User: The target is bacterial universal stress protein F.

Target sequence: MYNTILVPIDILEDDLTDKMLPHVEALAKIDNPKIHFFTVIPNVEMFFGVEYASMPVSMRESGERIELALAALKEIIKGIAVPESQYTLHAAIGSAKNEILSYAKDINADLILMGSHRPGAATFLLGSTAATIVRHAKTSVMVIR

Starting binder sequence: SYNETMELPLRFEVEHKGKKYKIIIDTTIDVKDDPDDPKKLVFKAISIIKIDDKELKLIVEKRMKPEPAGPFTIELSVMRALKEFLDEWFEENS

The two are predicted to dock like this:
């Protein structure tokens, strides 16, 4: 069915991730696909657009932020019912929309499985990141509600 | 429960539609165990946001798992909320 599955994870959205993971576990049992868990964290300049910010050195260094994001991701998927040999973990700094599409191309993914972000009081069915991925991905896209 | 403070205040300038704004953000974060779920934490962040001479307040309260709720993920959560708040404010006030 699928051979290479990209699973973008928002490390800040526990409830959404908890809904996604059982679907990943189910898909992992079909034809033994390779699972790529992927998280994207924002560029520091995203918030400030400025030449100067009062931020800790560890938060401004790309390598340190990648390591922290990977640690968070590893803890989130800890105990998942998928053999460790069947998945990898990756992190990037940038725009979630752009980095997900780029990484899907890089790994030759044939499915992107992602959650739908819901705005607070408004019952919005599809977040802007998911909508962009559905419109622009060259793969099948599965959106978990 | 713990009180945590981001390394603050944050100070920067934003240009929106040809006008420059000075922004200062001072955030105080309180973290405690979730009384309804022993496997989660609750954090409450109160940000005082000064845009030029205007003062605004943003409150973020969120339940999180302890390991993803470390200082890094809490700071990211607050930063994301601040970005969304500022984007909305500038769209409504320019």
């Amino acid at each position: 069915m699928y051979n290479t599955i990209l699973v973008p994870i928002d490390i800040l959205e526990d409830d959404l991730t908890d809904k996604m993971l059982p679907h990943v576990e189910a898909l992992a049992k079909i034809d033994n696909p390779k699972i790529h868990f992927f998280t994207v964290i924002p560029n520091v300049e995203m918030f400030f657009g400025v030449e100067y910010a009062s931020m800790p050195v560890s938060m401004r260094e790309s390598g340190e932020r990648i390591e922290l994001a990977l640690a968070a991701l590893k803890e989130i998927i800890k105990g998942i019912a998928v053999p460790e040999s069947q998945y990898t973990l990756h992190a990037a700094i940038g725009s979630a929309k752009n980095e997900i599409l780029s990484y899907a191309k890089d790994i030759n993914a044939d499915l992107i499985l992602m959650g739908s972000h819901r705005p607070g009081a408004a019952t919005f069915l599809l977040g802007s990141t998911a909508a962009t991925i559905v419109r622009h991905a060259k793969t099948s896209v599965m959106v978990i509600r | 429960s713990y009180n945590e403070t981001m390394e603050l205040p944050l100070r920067f300038e934003v240009e929106h539609k040809g006008k420059k704004y000075k922004i200062i953000i001072d955030t105080t974060i309180d973290v405690k165990d979730d009384p309804d779920d022993p496997k989660k934490l609750v954090f409450k962040a109160i940000s005082i946001i000064k845009i030029d001479d205007k003062e605004l307040k943003l409150i973020v309260e969120k339940r999180m798992k302890p390991e993803p709720a470390g200082p890094f993920t809490i700071e990211l959560s607050v930063m994301r909320a601040l970005k969304e708040f500022l984007d909305e404010w500038f769209e409504e006030n320019s």

Advisor: All structures and outcomes here are predicted by a model, and none has been checked by experiment.

User: What does T73W do to the starting binder?

Advisor: The modelled interaction gets weaker, so the starting design remains the template. In the binder's helix, threonine and tryptophan both touch target Leu12, but contacts elsewhere disappear, including binder Phe12 with target Val50. The bulky ring may disturb the surrounding fit.

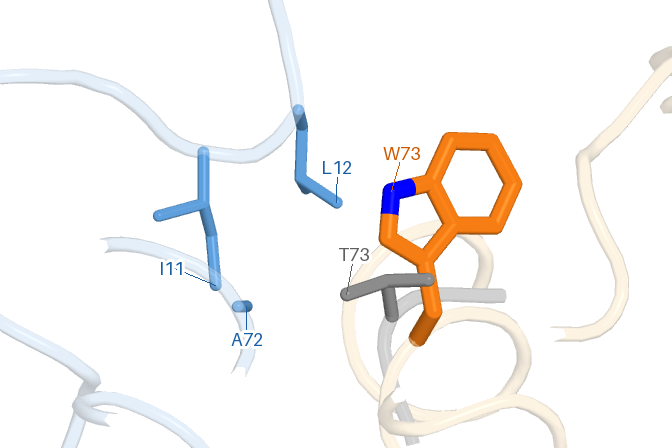
T73W beside target Ile11, Leu12 and Ala72, with the old side chain gray, the new one orange and target residues blue. Each close-up shows one of several predicted models, with close polar atoms joined by dashes; the text follows the consensus of the predictions, so the two can differ.

User: And L76I, in the same helix?

Advisor: It makes the predicted interaction much weaker. Binder Leu76 rests against target Leu12 and Pro42, whereas the isoleucine variant cannot be placed reliably. Both residues are hydrophobic, so branching near the backbone may be the problem.

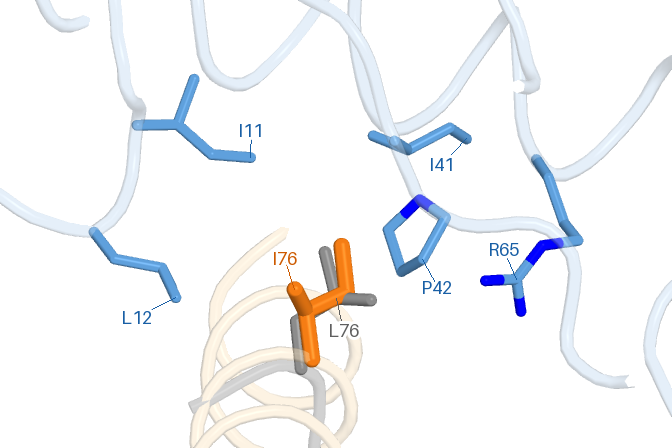
L76I with target Ile11, Leu12, Ile41, Pro42 and Arg65.

User: How does R63P fare?

Advisor: Modelled strength is about the same, and the template stays. Neither residue at this fourth-strand position holds a target contact. The binder shifts, however: its Lys40 loses a salt bridge to target Asp15 while its Lys65 gains one to target Asp14, perhaps compensating.

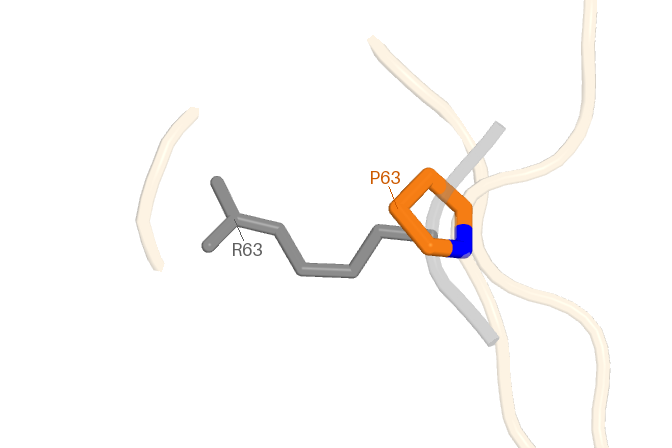
R63P, with the old binder laid onto the new pose.

User: What about P68H?

Advisor: The modelled interaction gets stronger, and this variant becomes the template. The binder's loop proline touches only target Ile76. Histidine keeps that contact, reaches target Glu75 and hydrogen-bonds to target Asp14. A ring that can donate a hydrogen bond probably suits this partly acidic patch.

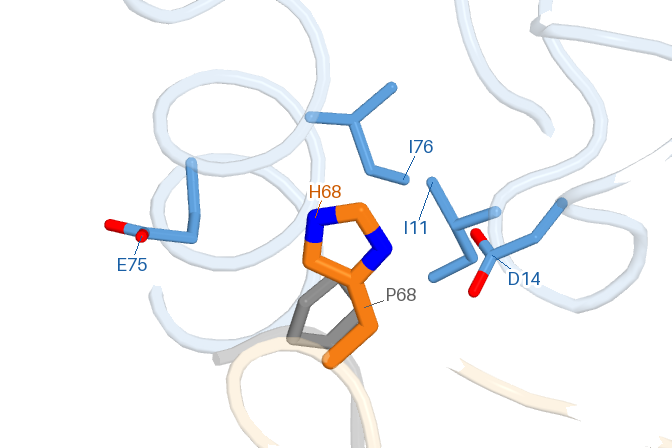
P68H with target Ile11, Asp14, Glu75 and Ile76.

User: What happens with F72T?

Advisor: A much weaker interaction is predicted. From the binder's helix, Phe72 lies against target Ser58, Leu68 and Ala69, while threonine meets target Met59 and Leu68. The small polar side chain probably cannot replace the ring's broad hydrophobic surface.

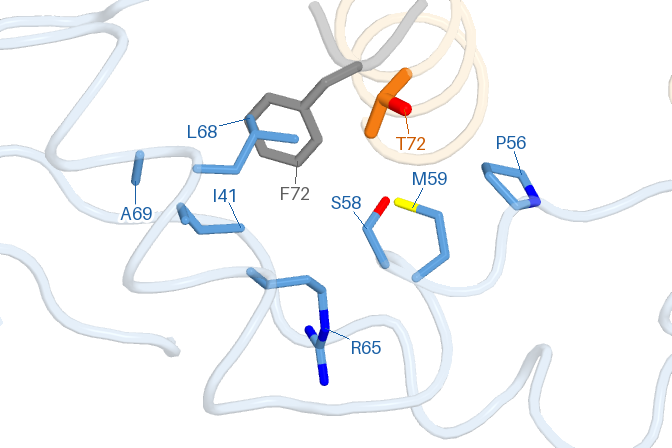
F72T with target Ile41, Pro56, Ser58, Met59, Arg65, Leu68 and Ala69.

User: And V14R?

Advisor: The modelled interaction hardly changes, so valine stays. On the binder's first strand it has no lasting target contact, and arginine only grazes target Met46.

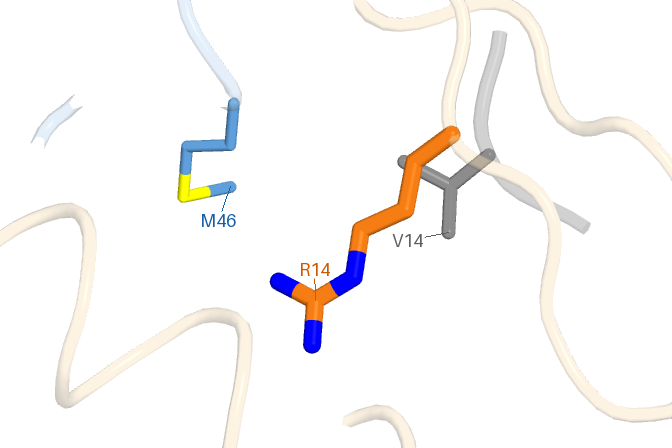
V14R with target Met46.

User: What does L76K do?

Advisor: The predicted interaction becomes far weaker. In the current template, binder Leu76 nestles among target Leu12, Ile41 and Pro42; with lysine, no dependable arrangement emerges. Burying a charge in that nonpolar patch is likely costly.

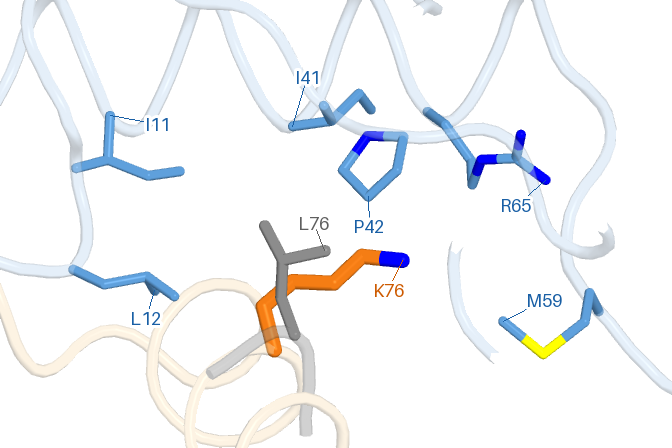
L76K with target Ile11, Leu12, Ile41, Pro42, Met59 and Arg65.

User: How about I25P?

Advisor: Predicted strength stays roughly level, and the mutation is not kept. Neither residue engages the target steadily from the binder's second strand. The pose moves, bringing binder Leu10 onto target Phe47 and taking binder Arg80 off target Pro42, changes that may cancel.

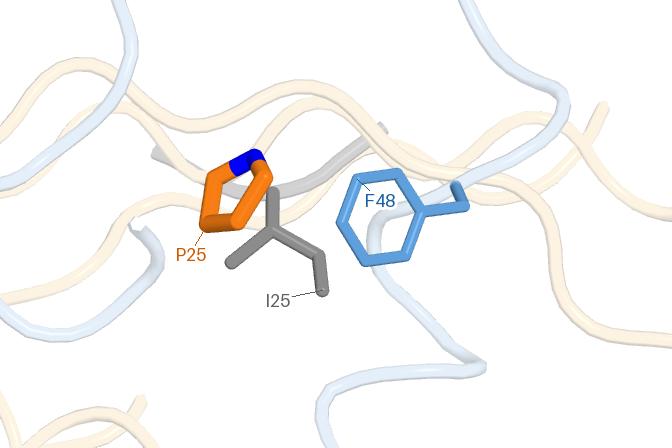
I25P with target Phe48.

User: And E75D?

Advisor: It leaves the modelled interaction much as it is, so glutamate remains. Both residues touch target Pro56 from the binder's helix, but the shorter aspartate loses a hydrogen bond to target Ser58. That bond may matter little, or a new contact between binder Met6 and target Pro56 may offset it.

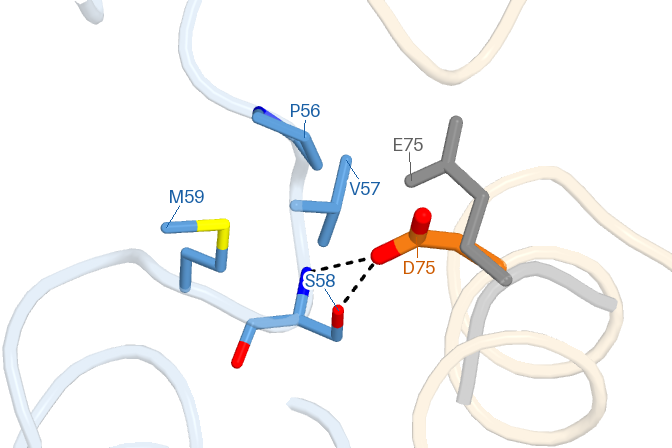
E75D with target Pro56, Val57, Ser58 and Met59.

User: What comes of E13I?

Advisor: The predicted interaction gets stronger, and E13I joins P68H in the template. Direct contacts do not explain this, since neither residue steadily touches the target from the binder's first strand. Elsewhere, binder Leu10, Phe72 and Met79 gain contacts with target Phe47, Arg65 and Val44, respectively. Isoleucine favors strands and may help indirectly by settling this one.

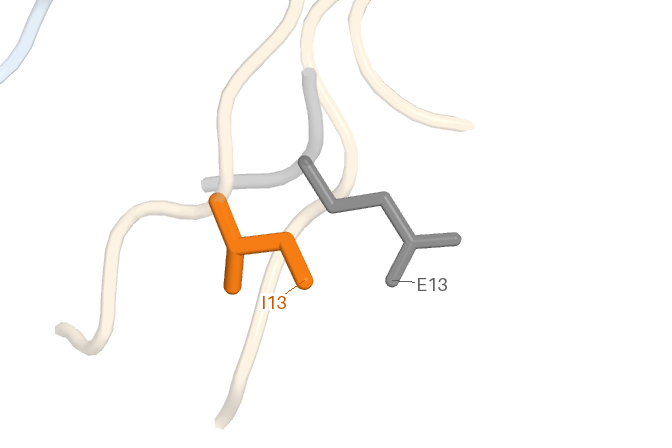
Close-up of E13I on the binder.

User: What about E67N?

Advisor: That weakens the modelled interaction. The binder's loop glutamate only brushes target Glu75, while asparagine lies against it and target Ile76, hydrogen-bonding to the latter's backbone. But the pose shifts, and binder Leu10 and Phe12 leave target Phe47. Those losses may outweigh both the local gain and new backbone hydrogen bonds from the binder's first strand.

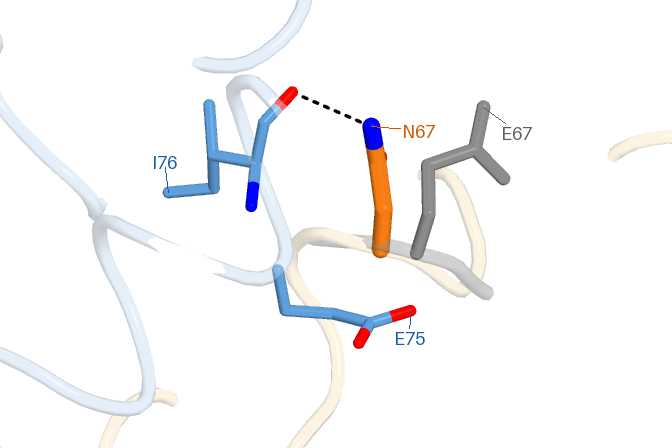
E67N with target Glu75 and Ile76, the old binder laid onto the new pose.

User: And the reversal, H68P?

Advisor: The modelled interaction gets much weaker, so histidine stays. Proline touches target Ala72 and Ile76 but cannot donate the hydrogen bond to target Asp14. Binder Glu67 also ends up near the like-charged target Glu75 again. Both changes plausibly contribute.

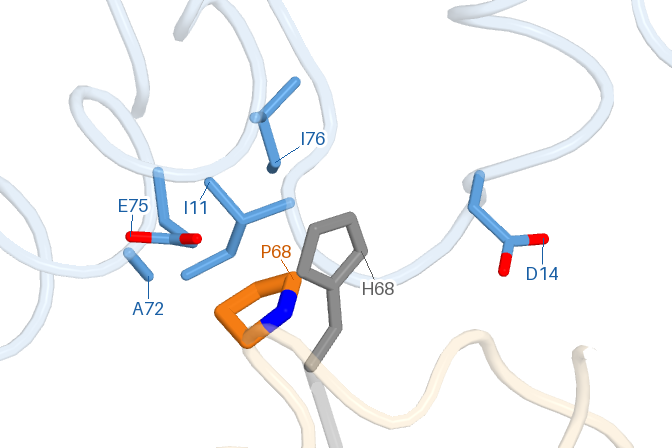
H68P with target Ile11, Asp14, Ala72, Glu75 and Ile76.

User: How does K62R compare with the template?

Advisor: Their predicted strengths are similar, and lysine is retained. From the binder's fourth strand, arginine keeps the salt bridge to target Glu13 and adds a hydrogen bond to the backbone of target Leu12. Binder Arg80 loses its own bridge to that glutamate, possibly cancelling the gain.

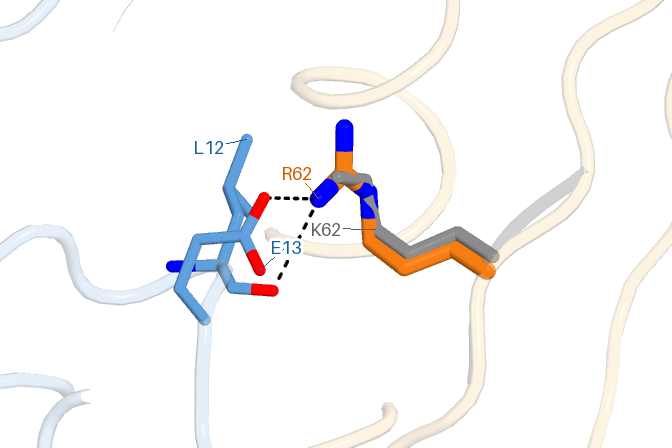
K62R with target Leu12 and Glu13.

User: What does E7M do?

Advisor: The modelled interaction is essentially unchanged, and the template stands. At this point on the binder's first strand, neither side chain has a persistent target partner.

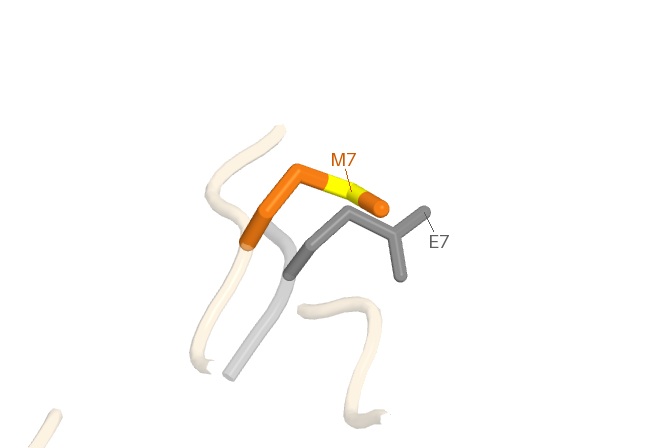
Close-up of E7M on the binder.

User: And L76F?

Advisor: The interaction is predicted to get weaker. Phenylalanine keeps leucine's contacts with target Leu12, Ile41 and Pro42 and adds target Ile11. Other contacts rearrange, though, with binder Leu10 leaving target Phe47 and binder Phe72 leaving target Arg65. The ring may be too large to fit without displacing its neighbors.

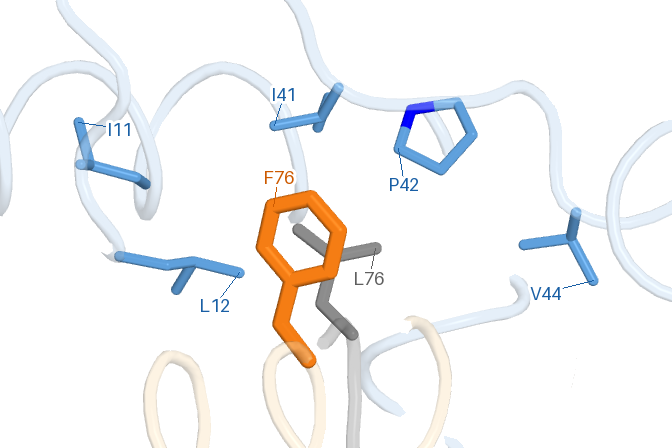
L76F with target Ile11, Leu12, Ile41, Pro42 and Val44.

User: What happens with P9Q?

Advisor: The modelled interaction weakens. On the binder's first strand, proline skims target Tyr52 and Ser54, and glutamine just as lightly meets target Glu51 and Tyr52. These faint contacts explain little. Binder Leu82 also loses target Phe47, so proline's rigidity may support packing elsewhere.

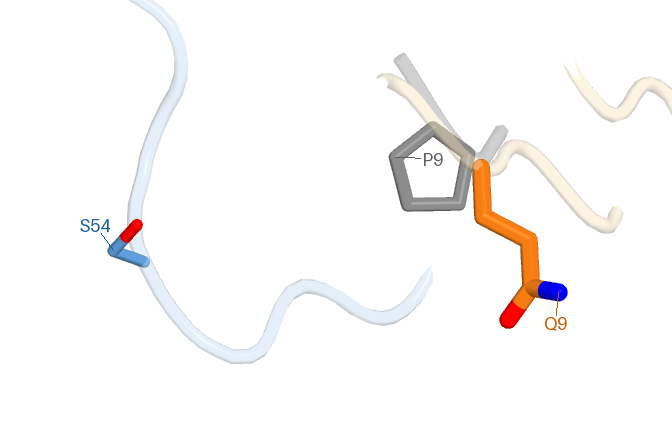
P9Q with target Ser54.

User: How about E75M?

Advisor: Predicted strength holds about steady, and the mutation is not adopted. The template's Glu75 now has no stable target contact, whereas methionine reaches from the helix to target Pro56 and Met59. That extra nonpolar contact apparently adds little.

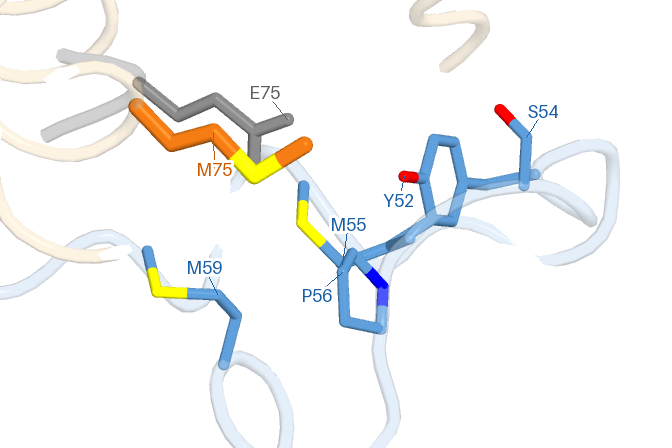
E75M with target Tyr52, Ser54, Met55, Pro56 and Met59.

User: Which design is best overall?

Advisor: It is P68H+E13I, with a confidently predicted interface and a much stronger modelled interaction than the starting binder.

Final sequence: SYNETMELPLRFIVEHKGKKYKIIIDTTIDVKDDPDDPKKLVFKAISIIKIDDKELKLIVEKRMKPEHAGPFTIELSVMRALKEFLDEWFEENS

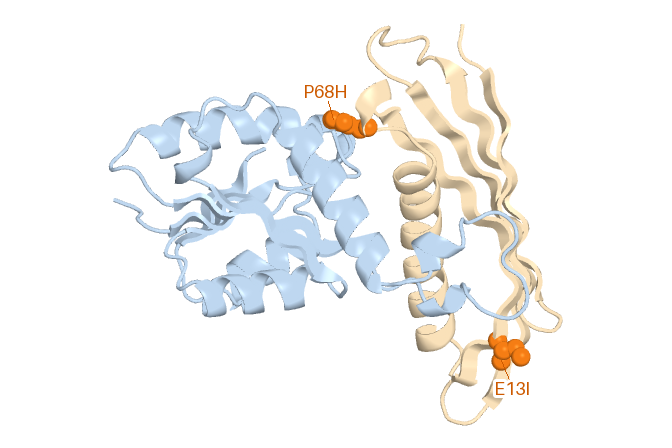
The final complex, with the target pale blue, the binder pale orange and the side chains changed by P68H+E13I as orange spheres.

User: What does this target want from a binder?

Advisor: The predictions favor a helix with closely fitted hydrophobic side chains. Binder position 76 prefers leucine against target Leu12, Ile41 and Pro42, and position 72 prefers phenylalanine against target Arg65, Leu68 and Ala69. Binder Leu10, Phe12, Met79, Leu82 and Lys83 gather around target Phe47, although no variant tests them directly.

The target's acidic residues are met by hydrogen-bond donors and positive charges. Binder His68, bonded to target Asp14, has the clearest support. Binder Lys40, Lys62 and Lys65 form salt bridges with target Asp15, Glu13 and Asp18, respectively, and binder Arg80 with target Asp10 and Glu13. With little or no direct contact, binder Ile13 and Pro9 are also favored, perhaps for shaping the first strand.

In the binder, the predictions argue against isoleucine, lysine or phenylalanine at 76, threonine at 72, tryptophan at 73, proline at 68, asparagine at 67 and glutamine at 9. They favor preserving the existing hydrophobic fit over adding contacts that disturb it.